User: An arginine stands out among the alanines and leucines of one helix in the target, Large protein. How does a 94-residue minibinder fare at this site?

Target: MQADVVANGDHSMALSGNIQLARGEIVPGTDAHHIVSRTHRLAKFSRKYLFDWRIGIDDADNGVFLPRAPGANIAGLEKANAHDPIHSKLYHATVAARLLGRRTDGAAAGRAELQSMRADMIAGVFPYRRA

Starting binder: DEMSEEDEEEMENVVRILSMMVIGESPEEMLEAVRDAVDYFKSYLGSRGIKSITKKELYIKILEIAKEFLKENPEASEEIKEAIREEYERVKRQ

Expert: The structures are computed, so every effect on binding is a prediction rather than a measurement. All substitutions are in the binder, and each mutant is compared with the reference, the best design so far.

User: What about p.Glu29Leu, p.Glu32Val, p.Asp36Ser and p.Ser47Ala together? In helix 2, Glu32 and Asp36 form salt bridges with target Arg130, while Glu29 and Ser47 graze target Lys89 and Val125, respectively.

Expert: The predicted effect is strongly negative, and the mutant cannot be placed reliably. Losing the salt bridges may matter, but no substitution is isolated.

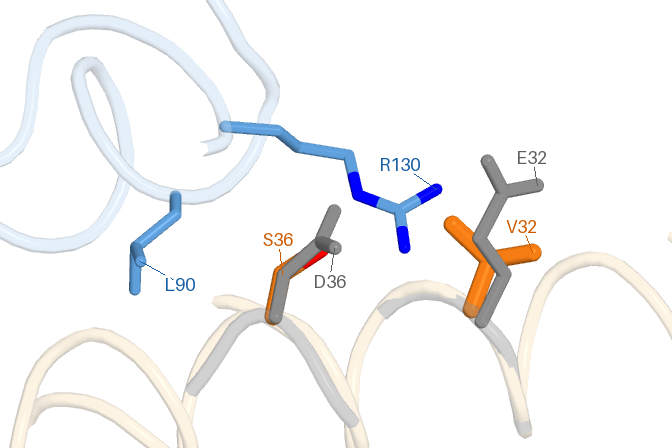
p.Asp36Ser and p.Glu32Val overlaid on the earlier pose near target Leu90 and Arg130, with old side chains gray, new ones orange and target residues blue. Throughout, dashed lines are the polar contacts of just the one model drawn; the text counts only contacts that most of the models share.

User: And p.Asn13Asp, p.Met21Glu, p.Val34Ile and p.Tyr40Phe? Met21 rests against target Leu42, His92 and Ala93, and Tyr40 against target Leu90, Phe126 and Pro127. Asn13 brushes target Ala97; Val34 has no stable contact.

Expert: This mutant is far less likely to bind, by the model, and its position is uncertain. A charge in Met21's largely nonpolar niche is one suspect.

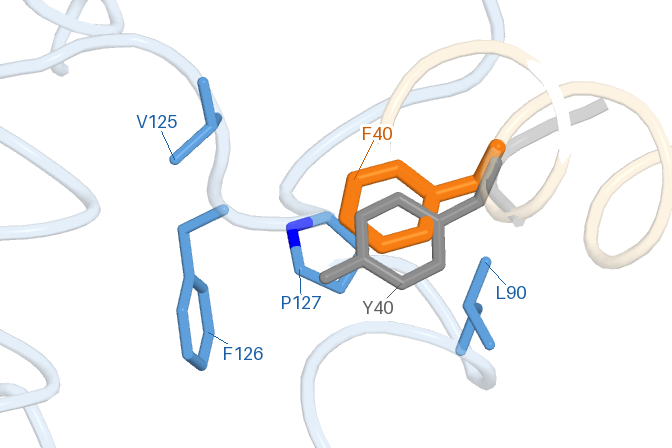
p.Tyr40Phe overlaid on the earlier pose near target Leu90, Val125, Phe126 and Pro127.

User: What does p.Glu10Tyr do? Glu10, in helix 1, only skims target Arg98.

Expert: It is predicted to boost binding greatly, and this mutant becomes the reference. Tyr10 lies against target Thr94 and Arg98 and hydrogen-bonds to the arginine. A ring offering both broad surface and a polar tip apparently outweighs the loss of Glu32's salt bridge to target Arg130.

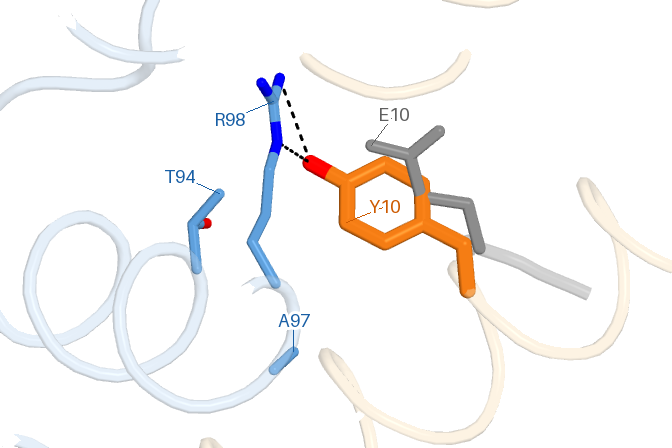
p.Glu10Tyr beside target Thr94, Ala97 and Arg98.

User: How about p.Ala37Asp, in helix 2? Ala37 lightly touches target Leu90.

Expert: The mutant is predicted to bind more weakly. Asp37 makes the same faint contact, so the cost may come from putting a charge beside a leucine.

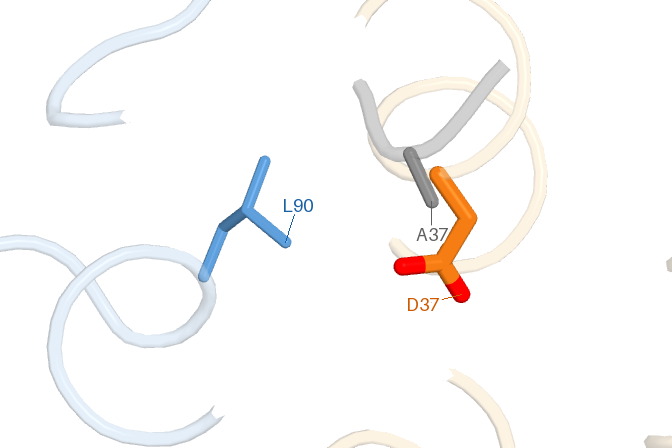
p.Ala37Asp beside target Leu90.

User: And p.Ile17Trp? Ile17, in helix 1, covers target Ala93, Ala96 and Ala97.

Expert: Predicted binding is essentially unchanged, so Ile17 stays. Tryptophan keeps those contacts and reaches target Phe45 and Leu100, while binder Val14 meets target Thr94. There seems to be room for bulk, but little reward.

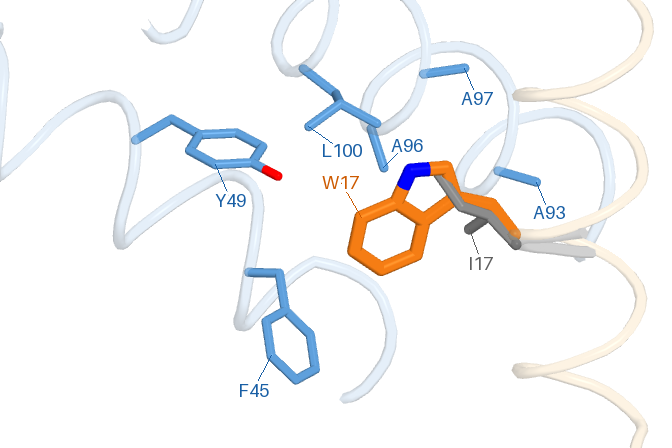
p.Ile17Trp among target Phe45, Tyr49, Ala93, Ala96, Ala97 and Leu100.

User: What of p.Tyr10Leu, p.Val14Ser, p.Val22Leu and p.Arg35Phe? Tyr10 engages target Thr94 and Arg98, Val14 meets target Ala97, and Val22 meets target Lys89. Arg35 has no lasting partner.

Expert: Together they are predicted to diminish binding sharply, leaving no dependable arrangement. Losing the tyrosine plausibly contributes, though the other substitutions may too.

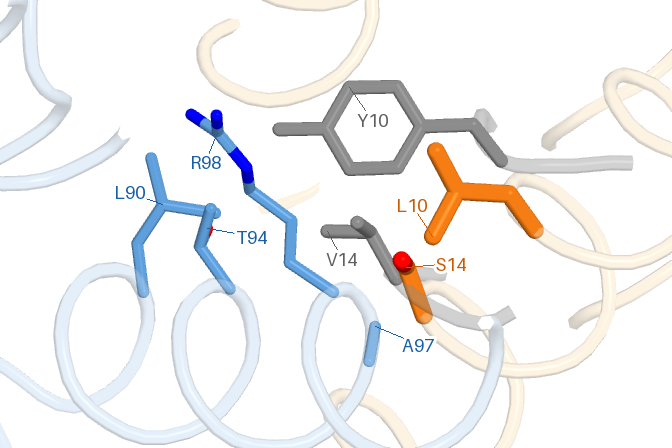
p.Tyr10Leu and p.Val14Ser near target Leu90, Thr94, Ala97 and Arg98.

User: What about p.Met21Lys alone, where methionine nestles against target Leu42, His92 and Ala93?

Expert: The predicted effect is strongly negative, with no trustworthy placement. Lysine is similarly long and flexible, so its charge is the likely problem.

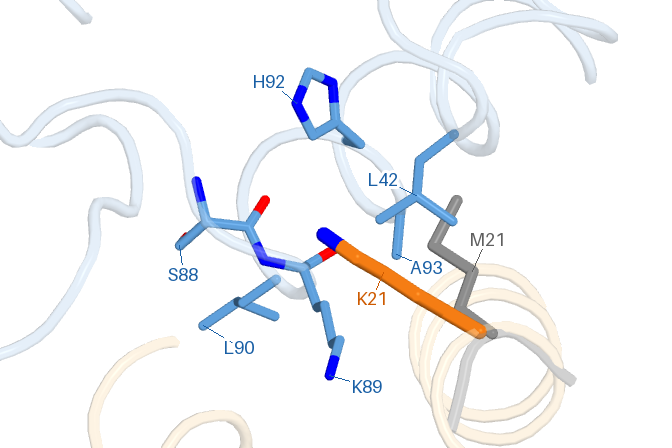
p.Met21Lys overlaid on the earlier pose near target Leu42, Ser88, Lys89, Leu90, His92 and Ala93.

User: And p.Asp39Gln? Asp39, in helix 2, has no consistent target contact.

Expert: The predicted effect is neutral, and the reference stands. Gln39 finds no partner either, which probably explains the indifference.

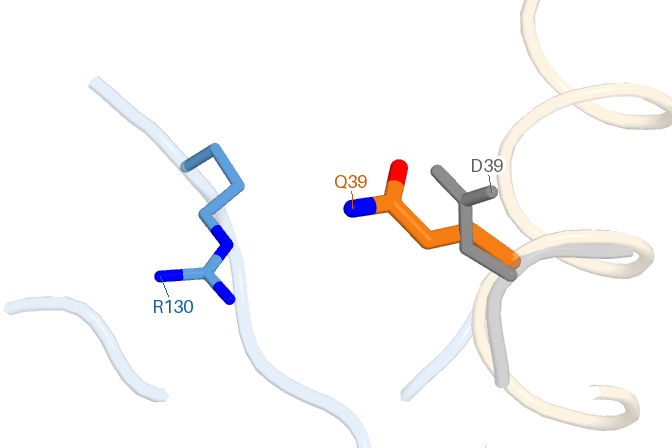
p.Asp39Gln with target Arg130.

User: How does p.Leu18Tyr fare? Leu18, in helix 1, sits against target Lys89, Leu90 and Ala93.

Expert: The mutant is predicted to bind much more weakly. Tyr18 keeps Ala93 and hydrogen-bonds to target Thr94, but loses Lys89 and Leu90. Binder Tyr10 leaves target Arg98 for Leu100, Gly101 and the Ala97 backbone, and binder Val14 loses target Ala97. The larger ring seems to push helix 1 out of its seat.

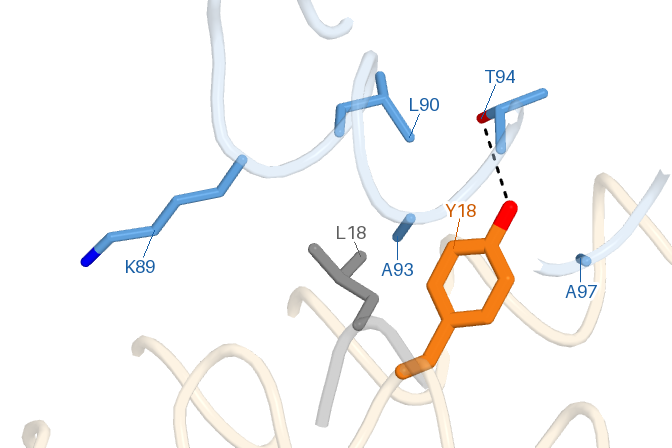
p.Leu18Tyr among target Lys89, Leu90, Ala93, Thr94 and Ala97.

User: And p.Ala37Leu, at the alanine that grazes target Leu90?

Expert: This mutant is less likely to bind, by the model. Leu37 makes fuller contact with Leu90, so contacts alone don't explain it. With aspartate also unfavorable, the space may suit only a small residue.

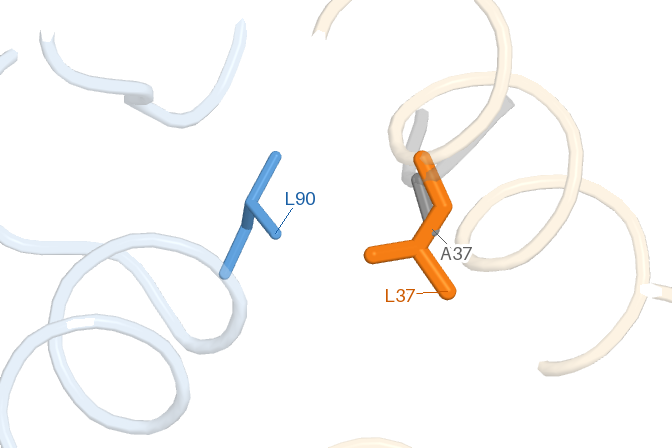
p.Ala37Leu beside target Leu90.

User: What about p.Asn13Leu, p.Ile17Glu, p.Arg35Asp and p.Asp36Tyr? Ile17 covers the target's alanines, Asn13 skims target Ala97, and Asp36 now brushes target Leu90. Arg35 has no stable contact.

Expert: The set is predicted to diminish binding severely, and no credible complex emerges. Glutamate against the alanines could be costly, but its share is unknown.

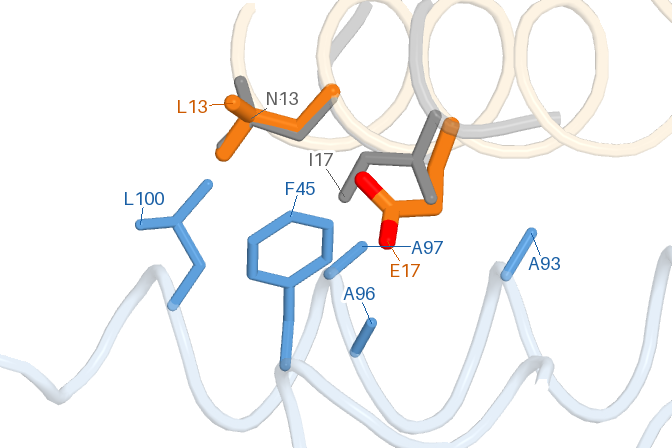
p.Ile17Glu and p.Asn13Leu overlaid on the earlier pose near target Phe45, Ala93, Ala96, Ala97 and Leu100.

User: And p.Tyr10Phe, p.Met21Ile, p.Glu25Ala and p.Tyr44Val? Tyr10 hydrogen-bonds to target Arg98, and Met21 fills its niche by target Leu42. Glu25, in a loop, grazes target Arg41 and Lys89; Tyr44 has no regular partner.

Expert: Binding is predicted to be far weaker, with the placement unresolved. Removing Tyr10's hydroxyl or branching the side chain at 21 might be responsible; the effects cannot be separated.

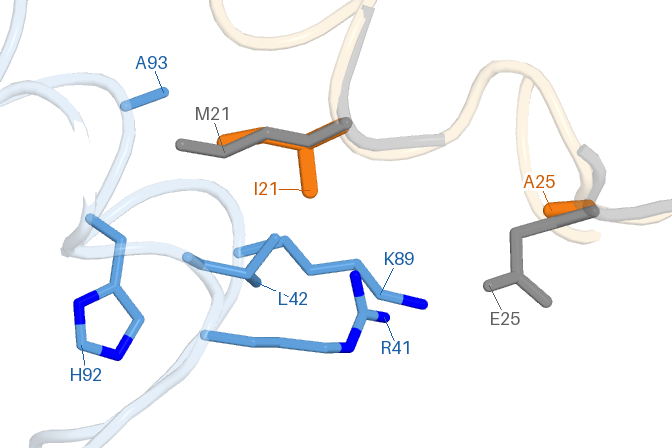
p.Met21Ile and p.Glu25Ala overlaid on the earlier pose near target Arg41, Leu42, Lys89, His92 and Ala93.

User: What does p.Tyr40Phe do alone? Tyr40 now contacts target Leu90 and Pro127 and hydrogen-bonds to target Arg98.

Expert: Predicted binding holds about level, so Tyr40 stays. Phe40 lacks the hydrogen bond but lies against target Leu90, Val125, Phe126 and Pro127, and binder Val14 gains target Thr94. Added nonpolar contact may offset the missing hydroxyl.

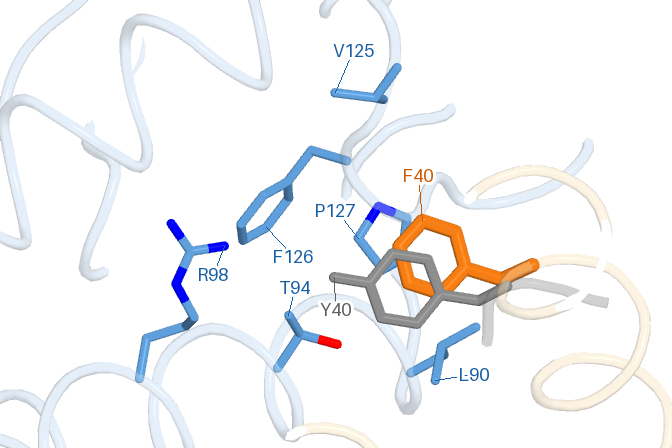
p.Tyr40Phe among target Leu90, Thr94, Arg98, Val125, Phe126 and Pro127.

User: And p.Tyr40Asn, replacing that same tyrosine against target Leu90, Arg98 and Pro127?

Expert: The predicted effect is negative. Asn40 keeps Leu90 and Pro127 and hydrogen-bonds to the backbone of target Tyr128, but neither it nor binder Tyr10 bonds to Arg98. Since phenylalanine is tolerated, the ring probably matters more than the hydroxyl.

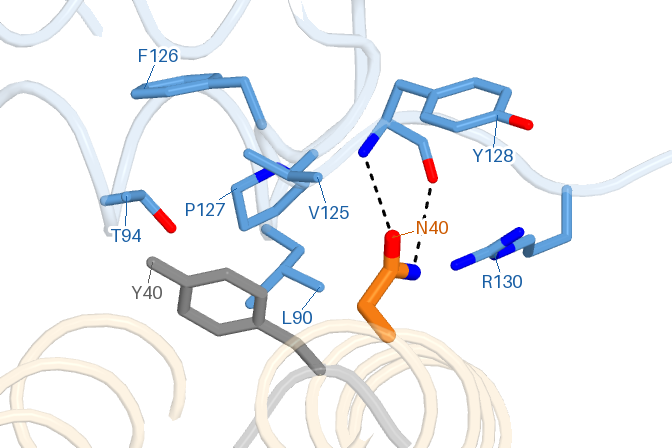
p.Tyr40Asn among target Leu90, Thr94, Val125, Phe126, Pro127, Tyr128 and Arg130.

User: How about p.Glu9Lys, p.Val14Leu, p.Met20Phe and p.Ser43Lys? Only Val14 has a steady contact, with target Ala97.

Expert: This mutant is predicted to bind more tightly and becomes the reference. Leu14 spans target Thr94 and Ala97, while the other new residues stay off the target. Binder Tyr10 gains target Ala97, and binder Asn13 gains target Leu100. Leucine's longer reach is a plausible cause, though the gain belongs to the whole set.

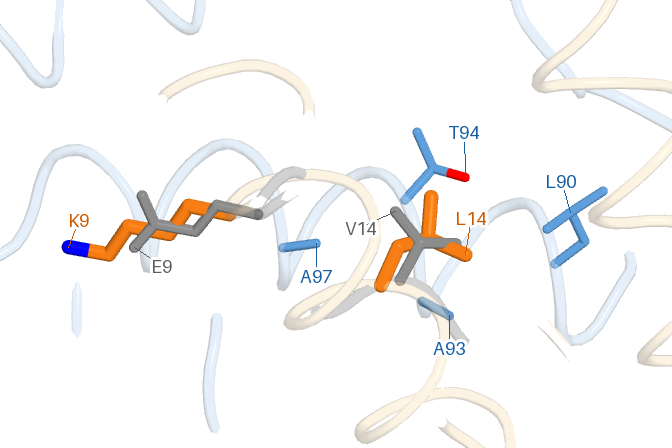
p.Val14Leu and p.Glu9Lys with target Leu90, Ala93, Thr94 and Ala97.

User: And p.Leu14His, where leucine lies across target Thr94 and Ala97?

Expert: It is predicted to diminish binding. His14 keeps both contacts, adds target Ala93 and hydrogen-bonds to Thr94, but binder Tyr10 and Tyr40 lose their hydrogen bonds to target Arg98. The polar ring may disturb that neighboring network.

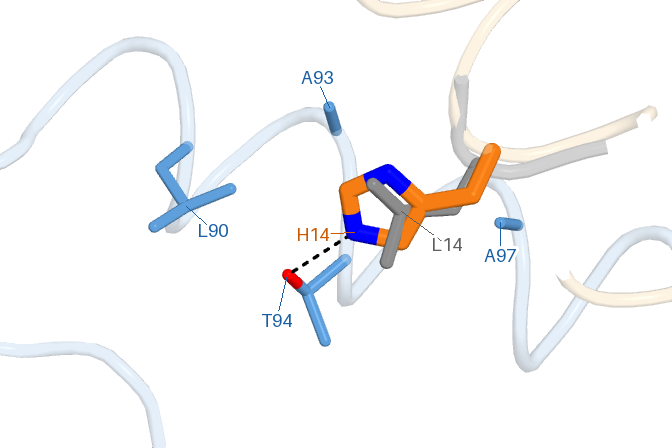
p.Leu14His among target Leu90, Ala93, Thr94 and Ala97.

User: Which design comes out best?

Expert: The one carrying p.Glu9Lys, p.Glu10Tyr, p.Val14Leu, p.Met20Phe and p.Ser43Lys. By the model, it is far more likely to bind than the starting design, and its interface is confidently predicted.

Final binder: DEMSEEDEKYMENLVRILSFMVIGESPEEMLEAVRDAVDYFKKYLGSRGIKSITKKELYIKILEIAKEFLKENPEASEEIKEAIREEYERVKRQ

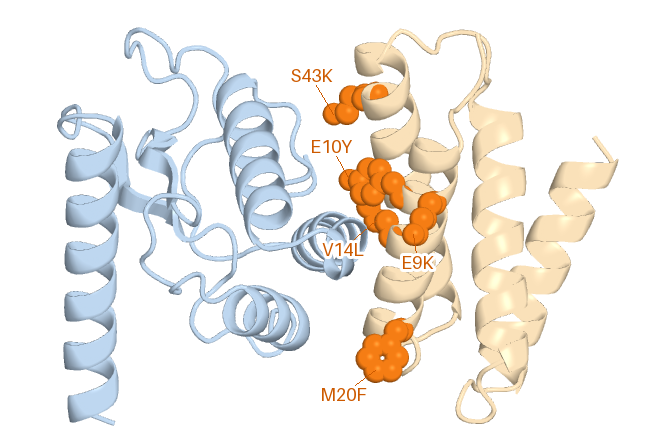
The final complex, with the target pale blue, the binder pale orange and side chains that differ from the start as orange spheres.

User: What does this target want from a binder?

Expert: The predictions favor a nonpolar stripe of binder Leu14, Ile17, Leu18, Met21 and Val22 along the target helix from Lys89 to Ala97. Target Arg98 is best met by tyrosine at binder position 10, with an aromatic residue at 40 against target Pro127. At the edges, binder Glu25 pairs with target Lys89, and binder Glu32 and Asp36 with target Arg130, though none of these is tested alone.

They disfavor charge at binder position 21, tyrosine at 18, histidine at 14, asparagine at 40, and aspartate or leucine in place of Ala37. A new hydrogen bond appears to be a poor trade when the binder's hold on target Arg98 is lost with it.